Substitutions in a minibinder against a bacterial HAMP domain-containing protein

The target is a bacterial HAMP domain-containing protein.

Target sequence: MTLQVRDIAEVATAVAKGDLTQKVSVDVKGELGDLKDILNEMVDRLNVFGAEVTRVAREVGTEGILGGQANVPNVAGIWKELTDNVNYMASNLTLQVRDIANVATAVAKGDLSQKITVNVKGELADLKENLNQMVDSLNIFADEVTRVAREVGTEGRLGGQASVPNVGG

Starting binder sequence: MSEKEKLKERFKEILSKYLGKIVFLRRMLPFADPKNRKEIEKAIKEKEEKFREELNEFFREFLQ

This is the structural model for those sequences.
Amino acid sequence: MTLQVRDIAEVATAVAKGDLTQKVSVDVKGELGDLKDILNEMVDRLNVFGAEVTRVAREVGTEGILGGQANVPNVAGIWKELTDNVNYMASNLTLQVRDIANVATAVAKGDLSQKITVNVKGELADLKENLNQMVDSLNIFADEVTRVAREVGTEGRLGGQASVPNVGG
Amino acid sequence: MSEKEKLKERFKEILSKYLGKIVFLRRMLPFADPKNRKEIEKAIKEKEEKFREELNEFFREFLQ
Repeated sequence: MTLQVRDIAEVATAVAKGDLTQKVSVDVKGELGDLKDILNEMVDRLNVFGAEVTRVAREVGTEGILGGQANVPNVAGIWKELTDNVNYMASNLTLQVRDIANVATAVAKGDLSQKITVNVKGELADLKENLNQMVDSLNIFADEVTRVAREVGTEGRLGGQASVPNVGG
Repeated sequence: MSEKEKLKERFKEILSKYLGKIVFLRRMLPFADPKNRKEIEKAIKEKEEKFREELNEFFREFLQ
């Protein structure tokens, strides 16, 4: 009995340390057999959940693929809560990145009327602030270019008006 | 609920309470901002320690 309990506890400990490949394989009878079955079923659930968490994290965090959501079948209780948290995180980041991308695309096409409005945190907040400051700077610069061009085009002509150059110094 | 069924439910609760969160944190760790990884590792360690304590207590009671 002590060896069988130790075997069950060792598998549970290995799972907690991140090894989801282990299961209790020894033949165990009675109440210990019930605990073995419970642990092995939990390992199966953890494998499905862990795979979906890893996939969503890789798609969003490394590959830049947005819109993905974890699919963990037959979820209830704590498993539903954990799955919902993963999906909330993925959706929130998806919306933030798409808004940033839309503004960056608009700027690339010369549309300086748009700014990033979504609430973001961490490094995305720094990116949002930097992009919005860049849009502000470009608008100020574009306004000055327009002003100067109008002054040169309408007032800066040197001609019969005794041509005082419109060059304020 | 029988005494045997209460023990099985407690075992399930201990596993569910800790292992899901530990697996989540461990799978997210490689993707976390390096500045935050130490905090996440600490959270994993704390949950592992609490899990081990509750699991050991469960088996002491089970062996009685």

All structures and effects described here come from a structural model and remain predictions, untested by experiment.

The first step places proline at the binder's Gly20 and alanine at Arg27, and predicted binding increases. Glycine only grazes the target, whereas proline rests against its Ile78 and Trp79. Alanine gives up arginine's hydrogen bonds to the target's Gly50 backbone and Thr54 but still touches Val53. The added nonpolar contact may outweigh those bonds. Both substitutions enter the parent sequence, the best design so far, on which each next step is built.

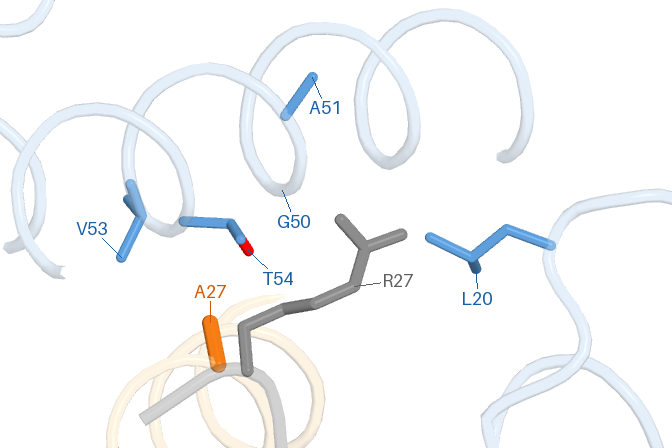
Alanine in place of Arg27 near the target's Gly50, Val53 and Thr54, with the old side chain gray, the new one orange and target residues blue. In every panel, a dashed line is a polar contact in that particular model; a bond that most other predictions lack is treated as absent in the text.

Tyrosine in place of Phe11, with lysine in place of Leu19, is predicted to be very harmful to binding. In the parent, Phe11 lies against the target's Leu35, Ile38 and Leu39, and Leu19 against Val15, Ala16 and Leu46. The variant cannot be placed reliably on the target. Burying a hydroxyl or a charge in these nonpolar patches is probably costly.

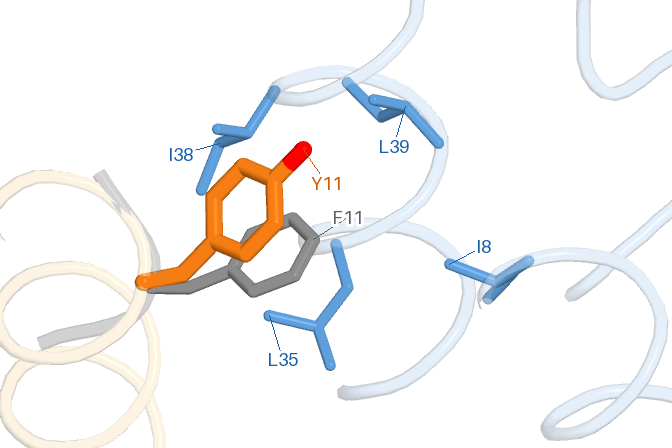
Tyrosine in place of Phe11, overlaid on the parent's pose, near the target's Leu35, Ile38 and Leu39.

With lysine in place of Ser16 and tyrosine in place of Phe31, the interface is likely worse than the parent's. Lysine reaches the target's Met42, which serine hardly meets, and tyrosine keeps the contacts with Ala57 and Arg58. These contacts do not explain the decline, although repulsion between lysine and the target's nearby Arg45 might contribute.

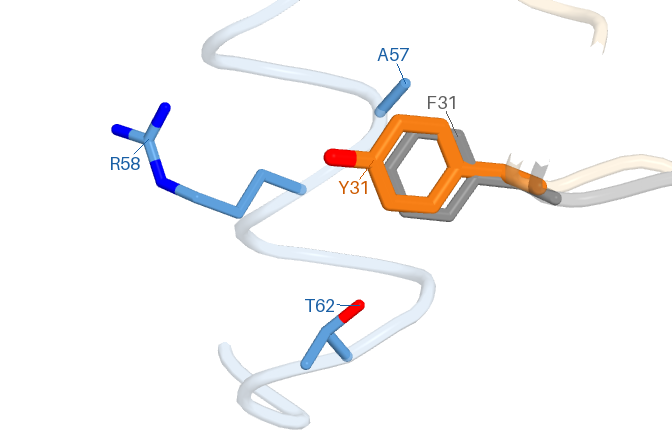
Tyrosine in place of Phe31 beside the target's Ala57, Arg58 and Thr62.

Asparagine in place of both Ile22 and Arg26 produces no appreciable change in predicted binding. Arg26's hydrogen bond to the target's Ala16 backbone disappears, but Asn22 bonds to that backbone instead, and the binder's Glu48 forms a salt bridge with the target's Lys17. The exchanges may balance, and the parent is retained.

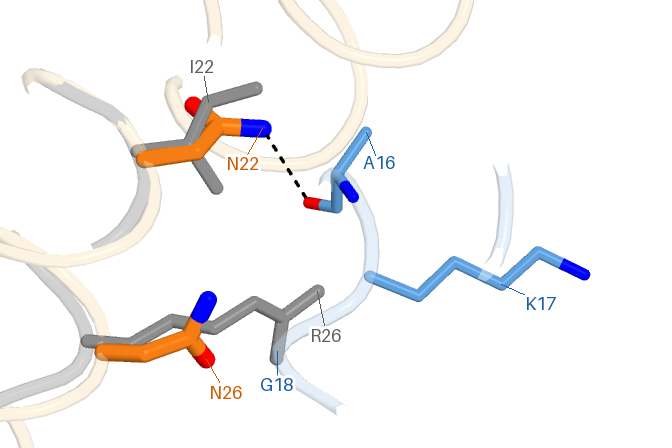
Asparagines in place of Ile22 and Arg26 near the target's Ala16, Lys17 and Gly18.

Phenylalanine in place of Leu19, with lysine in place of Arg52, is expected to be inconsequential for binding. The ring keeps leucine's partners and adds the target's Ala12 and Met42, while neither residue at 52 holds a steady contact. Position 19 seems to accept a larger hydrophobic group without profiting from it.

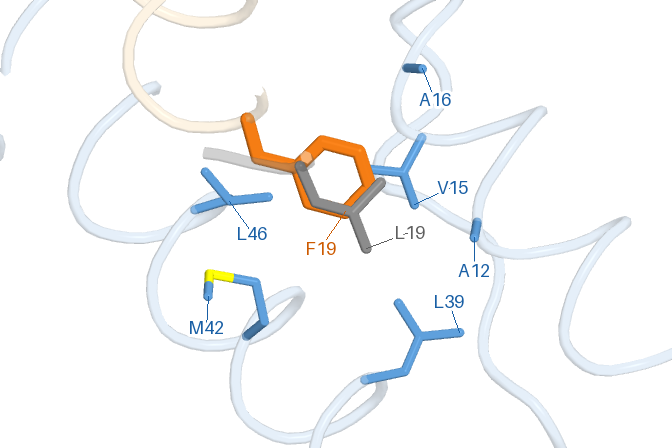
Phenylalanine in place of Leu19 among the target's Ala12, Val15, Ala16, Met42 and Leu46.

Leucine in place of Phe11, again with lysine in place of Arg52, likely gives a poorer interface than the parent's. Leucine still meets the target's Leu35 and Ile38 but falls short of Leu39. Since Lys52 makes no lasting contact and also appeared in the preceding neutral step, underfilling at position 11 is the probable cause.

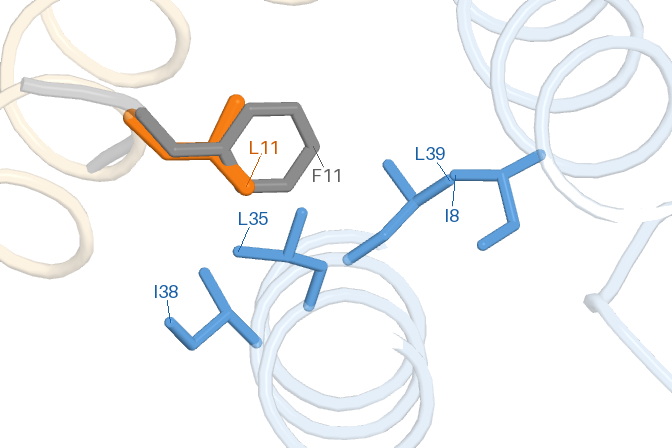
Leucine in place of Phe11 beside the target's Leu35, Ile38 and Leu39.

With histidine in place of Leu7 and phenylalanine in place of Arg52, predicted binding rises. Neither original residue engages the target consistently. Histidine now hydrogen-bonds to the target's Glu31, and phenylalanine covers Thr13, Ala16 and Lys17. Either addition could account for the gain, and both are carried forward.

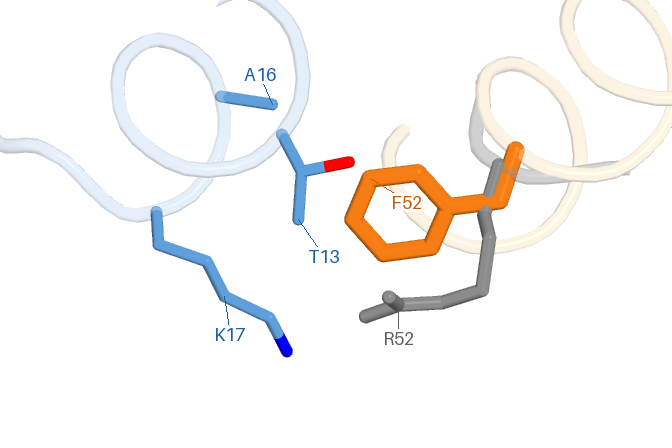
Phenylalanine in place of Arg52 beside the target's Thr13, Ala16 and Lys17.

Tyrosine in place of His7, with glycine restored in place of Pro20, is predicted to harm binding greatly. Tyrosine trades the hydrogen bond to the target's Glu31 for one to Asp34 and also touches Leu35. Glycine surrenders proline's close fit against the target's Leu46, Ile78 and Trp79. That loss is a plausible cause, though the step does not isolate it.

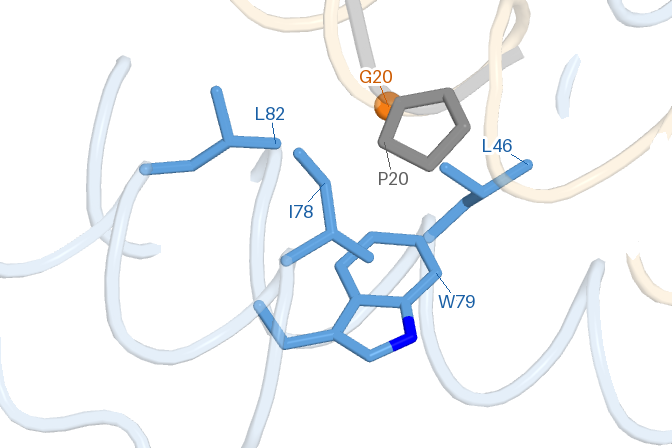
Glycine in place of Pro20 near the target's Leu46, Ile78, Trp79 and Leu82.

Phenylalanine in place of Val23 and glycine in place of Arg26 likely leave the interface worse than the parent's. The ring meets only valine's partners, the target's Leu20 and Leu46, while glycine loses the hydrogen bond to the Ala16 backbone. The binder's Ala27 and Met28 also lose touch with the target's Val53. The bulkier ring may push the helix away, or glycine may loosen it.

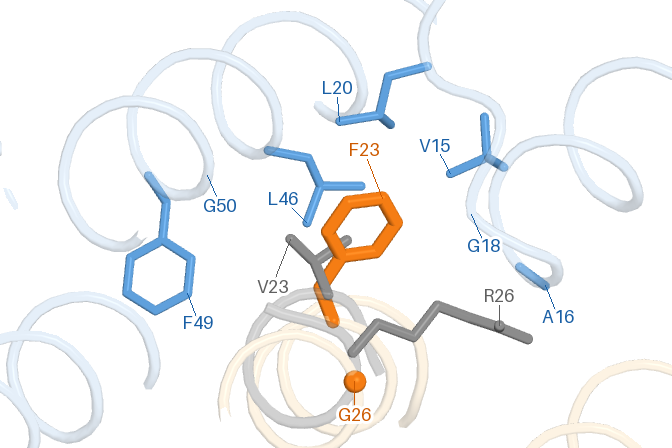
Phenylalanine in place of Val23 and glycine in place of Arg26 near the target's Ala16, Leu20, Leu46 and Phe49.

Predicted binding is essentially unchanged by isoleucine in place of Met28 and glutamate in place of Phe52. Isoleucine only skims the target's Val53, on which methionine rests. Glutamate replaces the ring's packing with a salt bridge to the target's Lys17, suggesting that position 52 can use either chemistry. The parent stands.

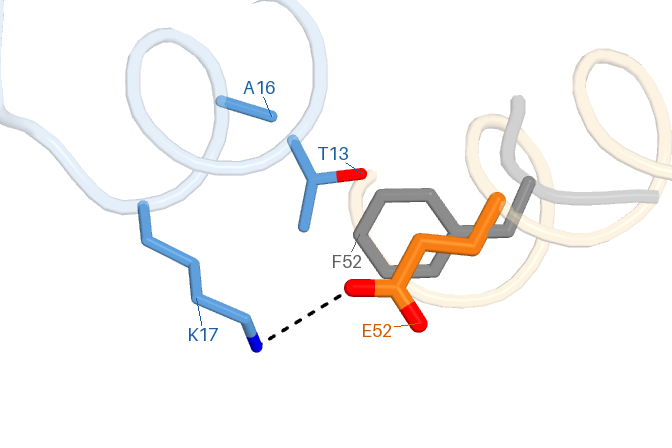
Glutamate in place of Phe52 beside the target's Thr13, Ala16 and Lys17.

Glutamate in place of Ser16, with tyrosine in place of Phe24, is predicted to benefit binding. Glutamate reaches the target's Met42, and tyrosine preserves the ring's contacts with Phe49, Leu82 and Val86. Lysine at 16 also reached Met42, in a step that fared worse, so a negative charge near the target's Arg45 may matter more than that contact. Tyrosine's share is unresolved, and both substitutions join the parent sequence.

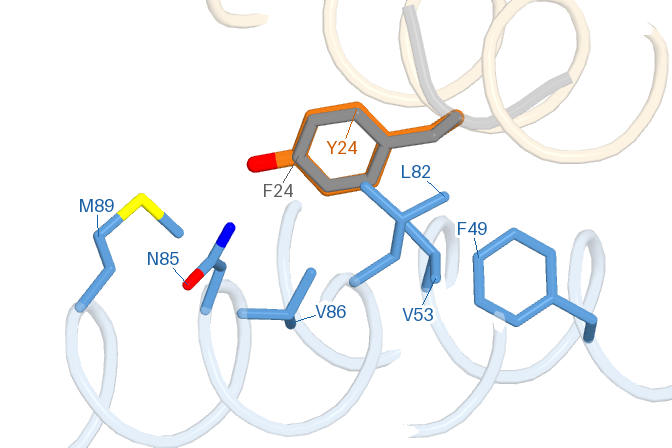
Tyrosine in place of Phe24 among the target's Phe49, Leu82, Asn85 and Val86.

With arginine in place of Lys6 and glutamate in place of Lys47, the interface is likely equal to the parent's. Neither position engages the target before or after, which may explain the indifference. The binder's Glu16 forms a salt bridge with the target's Arg45 in this model, without evident advantage.

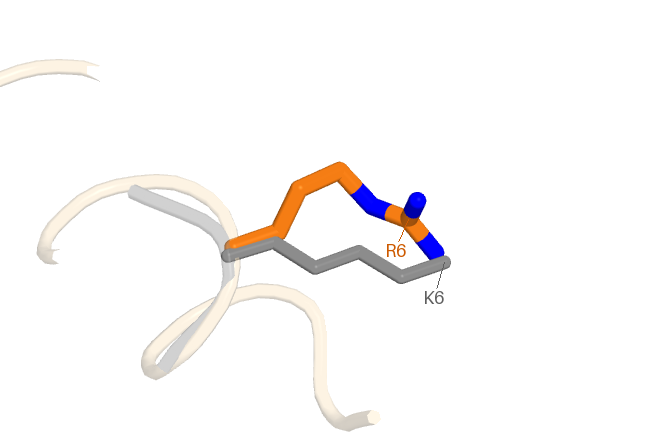
Arginine in place of Lys6, with no target residue near enough to be drawn.

Glutamate in place of Pro34 and leucine in place of Phe62 bring no real shift in computed binding. Position 34 stays out of contact. Leucine merely brushes the target's Glu31, Leu32 and Leu35, against which phenylalanine packs, so this ring near the binder's end appears to contribute little.

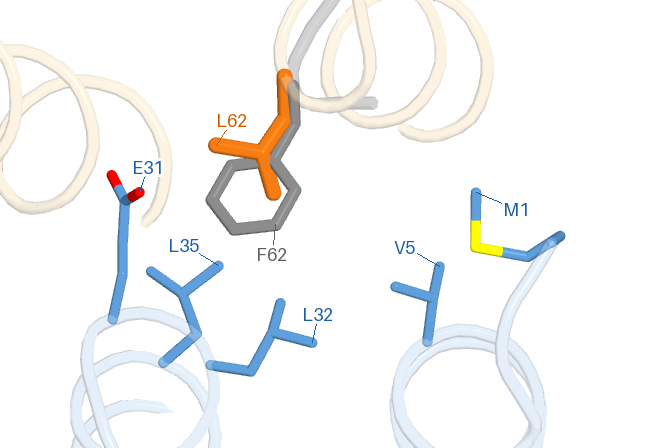
Leucine in place of Phe62 near the target's Glu31, Leu32 and Leu35.

Arginine in place of Lys4, with isoleucine in place of Met28, is expected to matter little for binding. Arginine adds a hydrogen bond to the target's Gly30 backbone and a salt bridge with Asp34. However, the binder's His7 no longer packs against the target's Glu31, and isoleucine lacks methionine's hold on Val53 and Met89. Gains and losses may cancel.

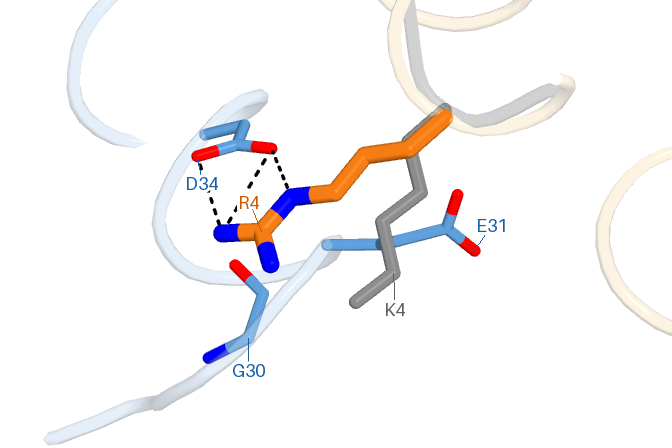
Arginine in place of Lys4 beside the target's Gly30, Glu31 and Asp34.

The same arginine in place of Lys4, now with glutamate in place of Leu63, likely matches the parent's interface. Arginine repeats its bonds, and His7 again loses its packing. Glutamate keeps leucine's contact with the target's Val5, touches Met1 and hydrogen-bonds to the Thr2 backbone. Polar bonds at these edges may earn little because water competes for them.

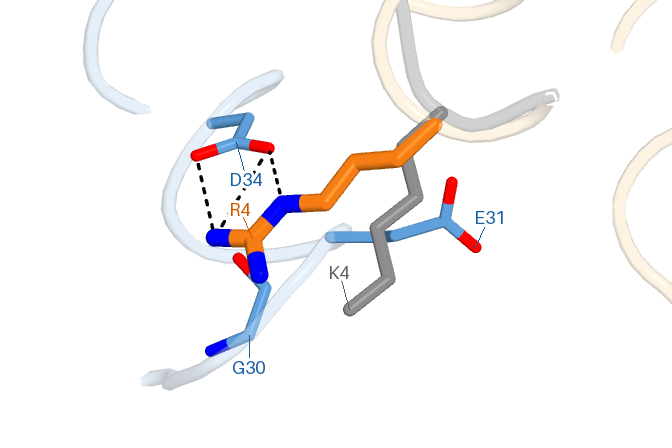
Arginine in place of Lys4, in this second pairing, near the target's Gly30, Glu31 and Asp34.

With arginine in place of Lys12 and asparagine in place of Phe62, predicted binding stays about level. Arginine lies against the target's Ile38 as lysine does. Asparagine keeps none of the ring's contacts, strengthening the inference that Phe62 is dispensable.

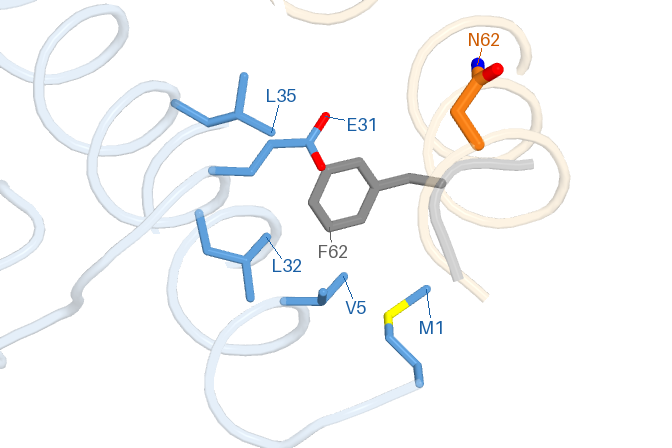
Asparagine in place of Phe62 near the target's Glu31, Leu32 and Leu35.

Arginine in place of Glu16, with glutamate in place of Phe58, is predicted to be severely harmful to binding. The parent's residues touch the target's Met42 and Leu35, respectively, but the model finds no dependable arrangement for the variant. Arginine may repel the target's Arg45, while glutamate puts a charge where a ring covered leucine. Either could be responsible.

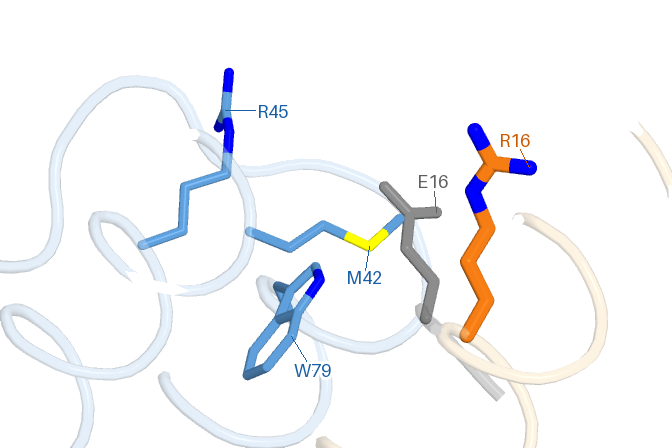
Arginine in place of Glu16 near the target's Met42, Arg45 and Trp79.

Glutamate in place of Lys21 and phenylalanine in place of Leu55 give an interface likely comparable to the parent's. Glutamate keeps the contact with the target's Ile78 and adds Leu82. Phenylalanine settles on the target's Ile8, Ala9 and Ala12, a surface leucine scarcely reaches, but the binder's Phe59 loses its contact with that alanine at position 9. Packing seems to be redistributed, and neither substitution is kept.

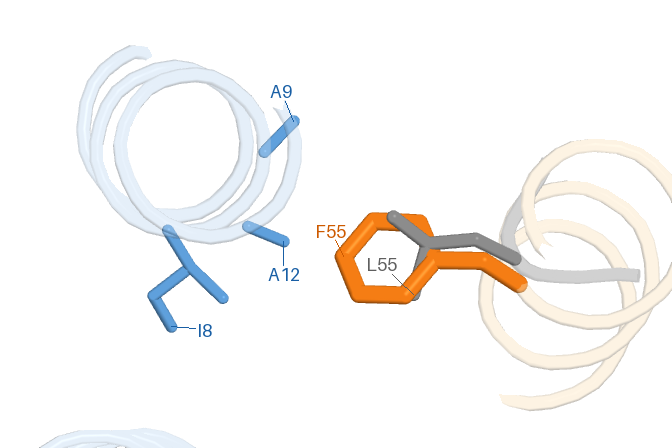
Phenylalanine in place of Leu55 beside the target's Ile8, Ala9 and Ala12.

The best design overall therefore carries His7, Glu16, Pro20, Tyr24, Ala27 and Phe52. It is predicted to bind far better than the starting design, with a confidently modelled interface.

Final binder sequence: MSEKEKHKERFKEILEKYLPKIVYLRAMLPFADPKNRKEIEKAIKEKEEKFFEELNEFFREFLQ

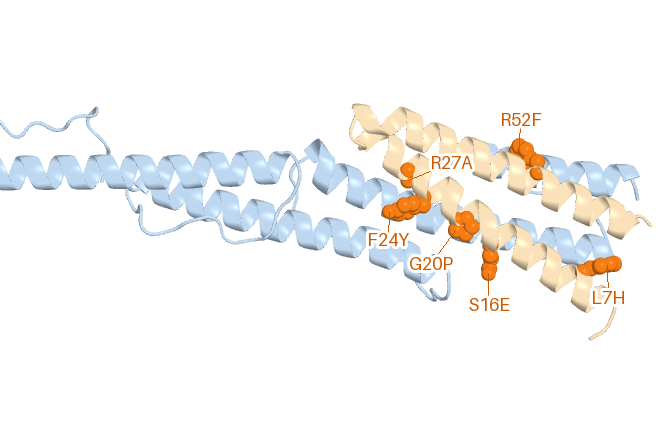
The final complex, with the target pale blue, the binder pale orange and side chains differing from the start as orange spheres.

The predictions favor a binder whose first helix lays nonpolar side chains along the target's hydrophobic helical surface. Position 11 is best served by phenylalanine spanning the target's Leu35, Ile38 and Leu39, and position 19 by leucine or phenylalanine against Val15, Ala16 and Leu46. Proline at 20 suits the target's Ile78 and Trp79, an aromatic ring at 24 covers Phe49, Leu82 and Val86, and compact residues fit at 23 and 27. On the binder's second helix, phenylalanines at 51, 58 and 59 extend this surface, although none was varied alone.

Around that core, the predictions favor histidine at 7 facing the target's Glu31, glutamate at 16 near Arg45, phenylalanine or glutamate at 52 beside Lys17, and a hydrogen-bond donor at 22 or 26 for the Ala16 backbone. Binder positions 4, 28, 62 and 63 appear permissive. With the caution that every substitution came in a pair, the predictions argue against a smaller or more polar residue at 11, a charge at 19 or 58, a positive charge at 16, glycine at 20 or 26, and extra bulk at 23.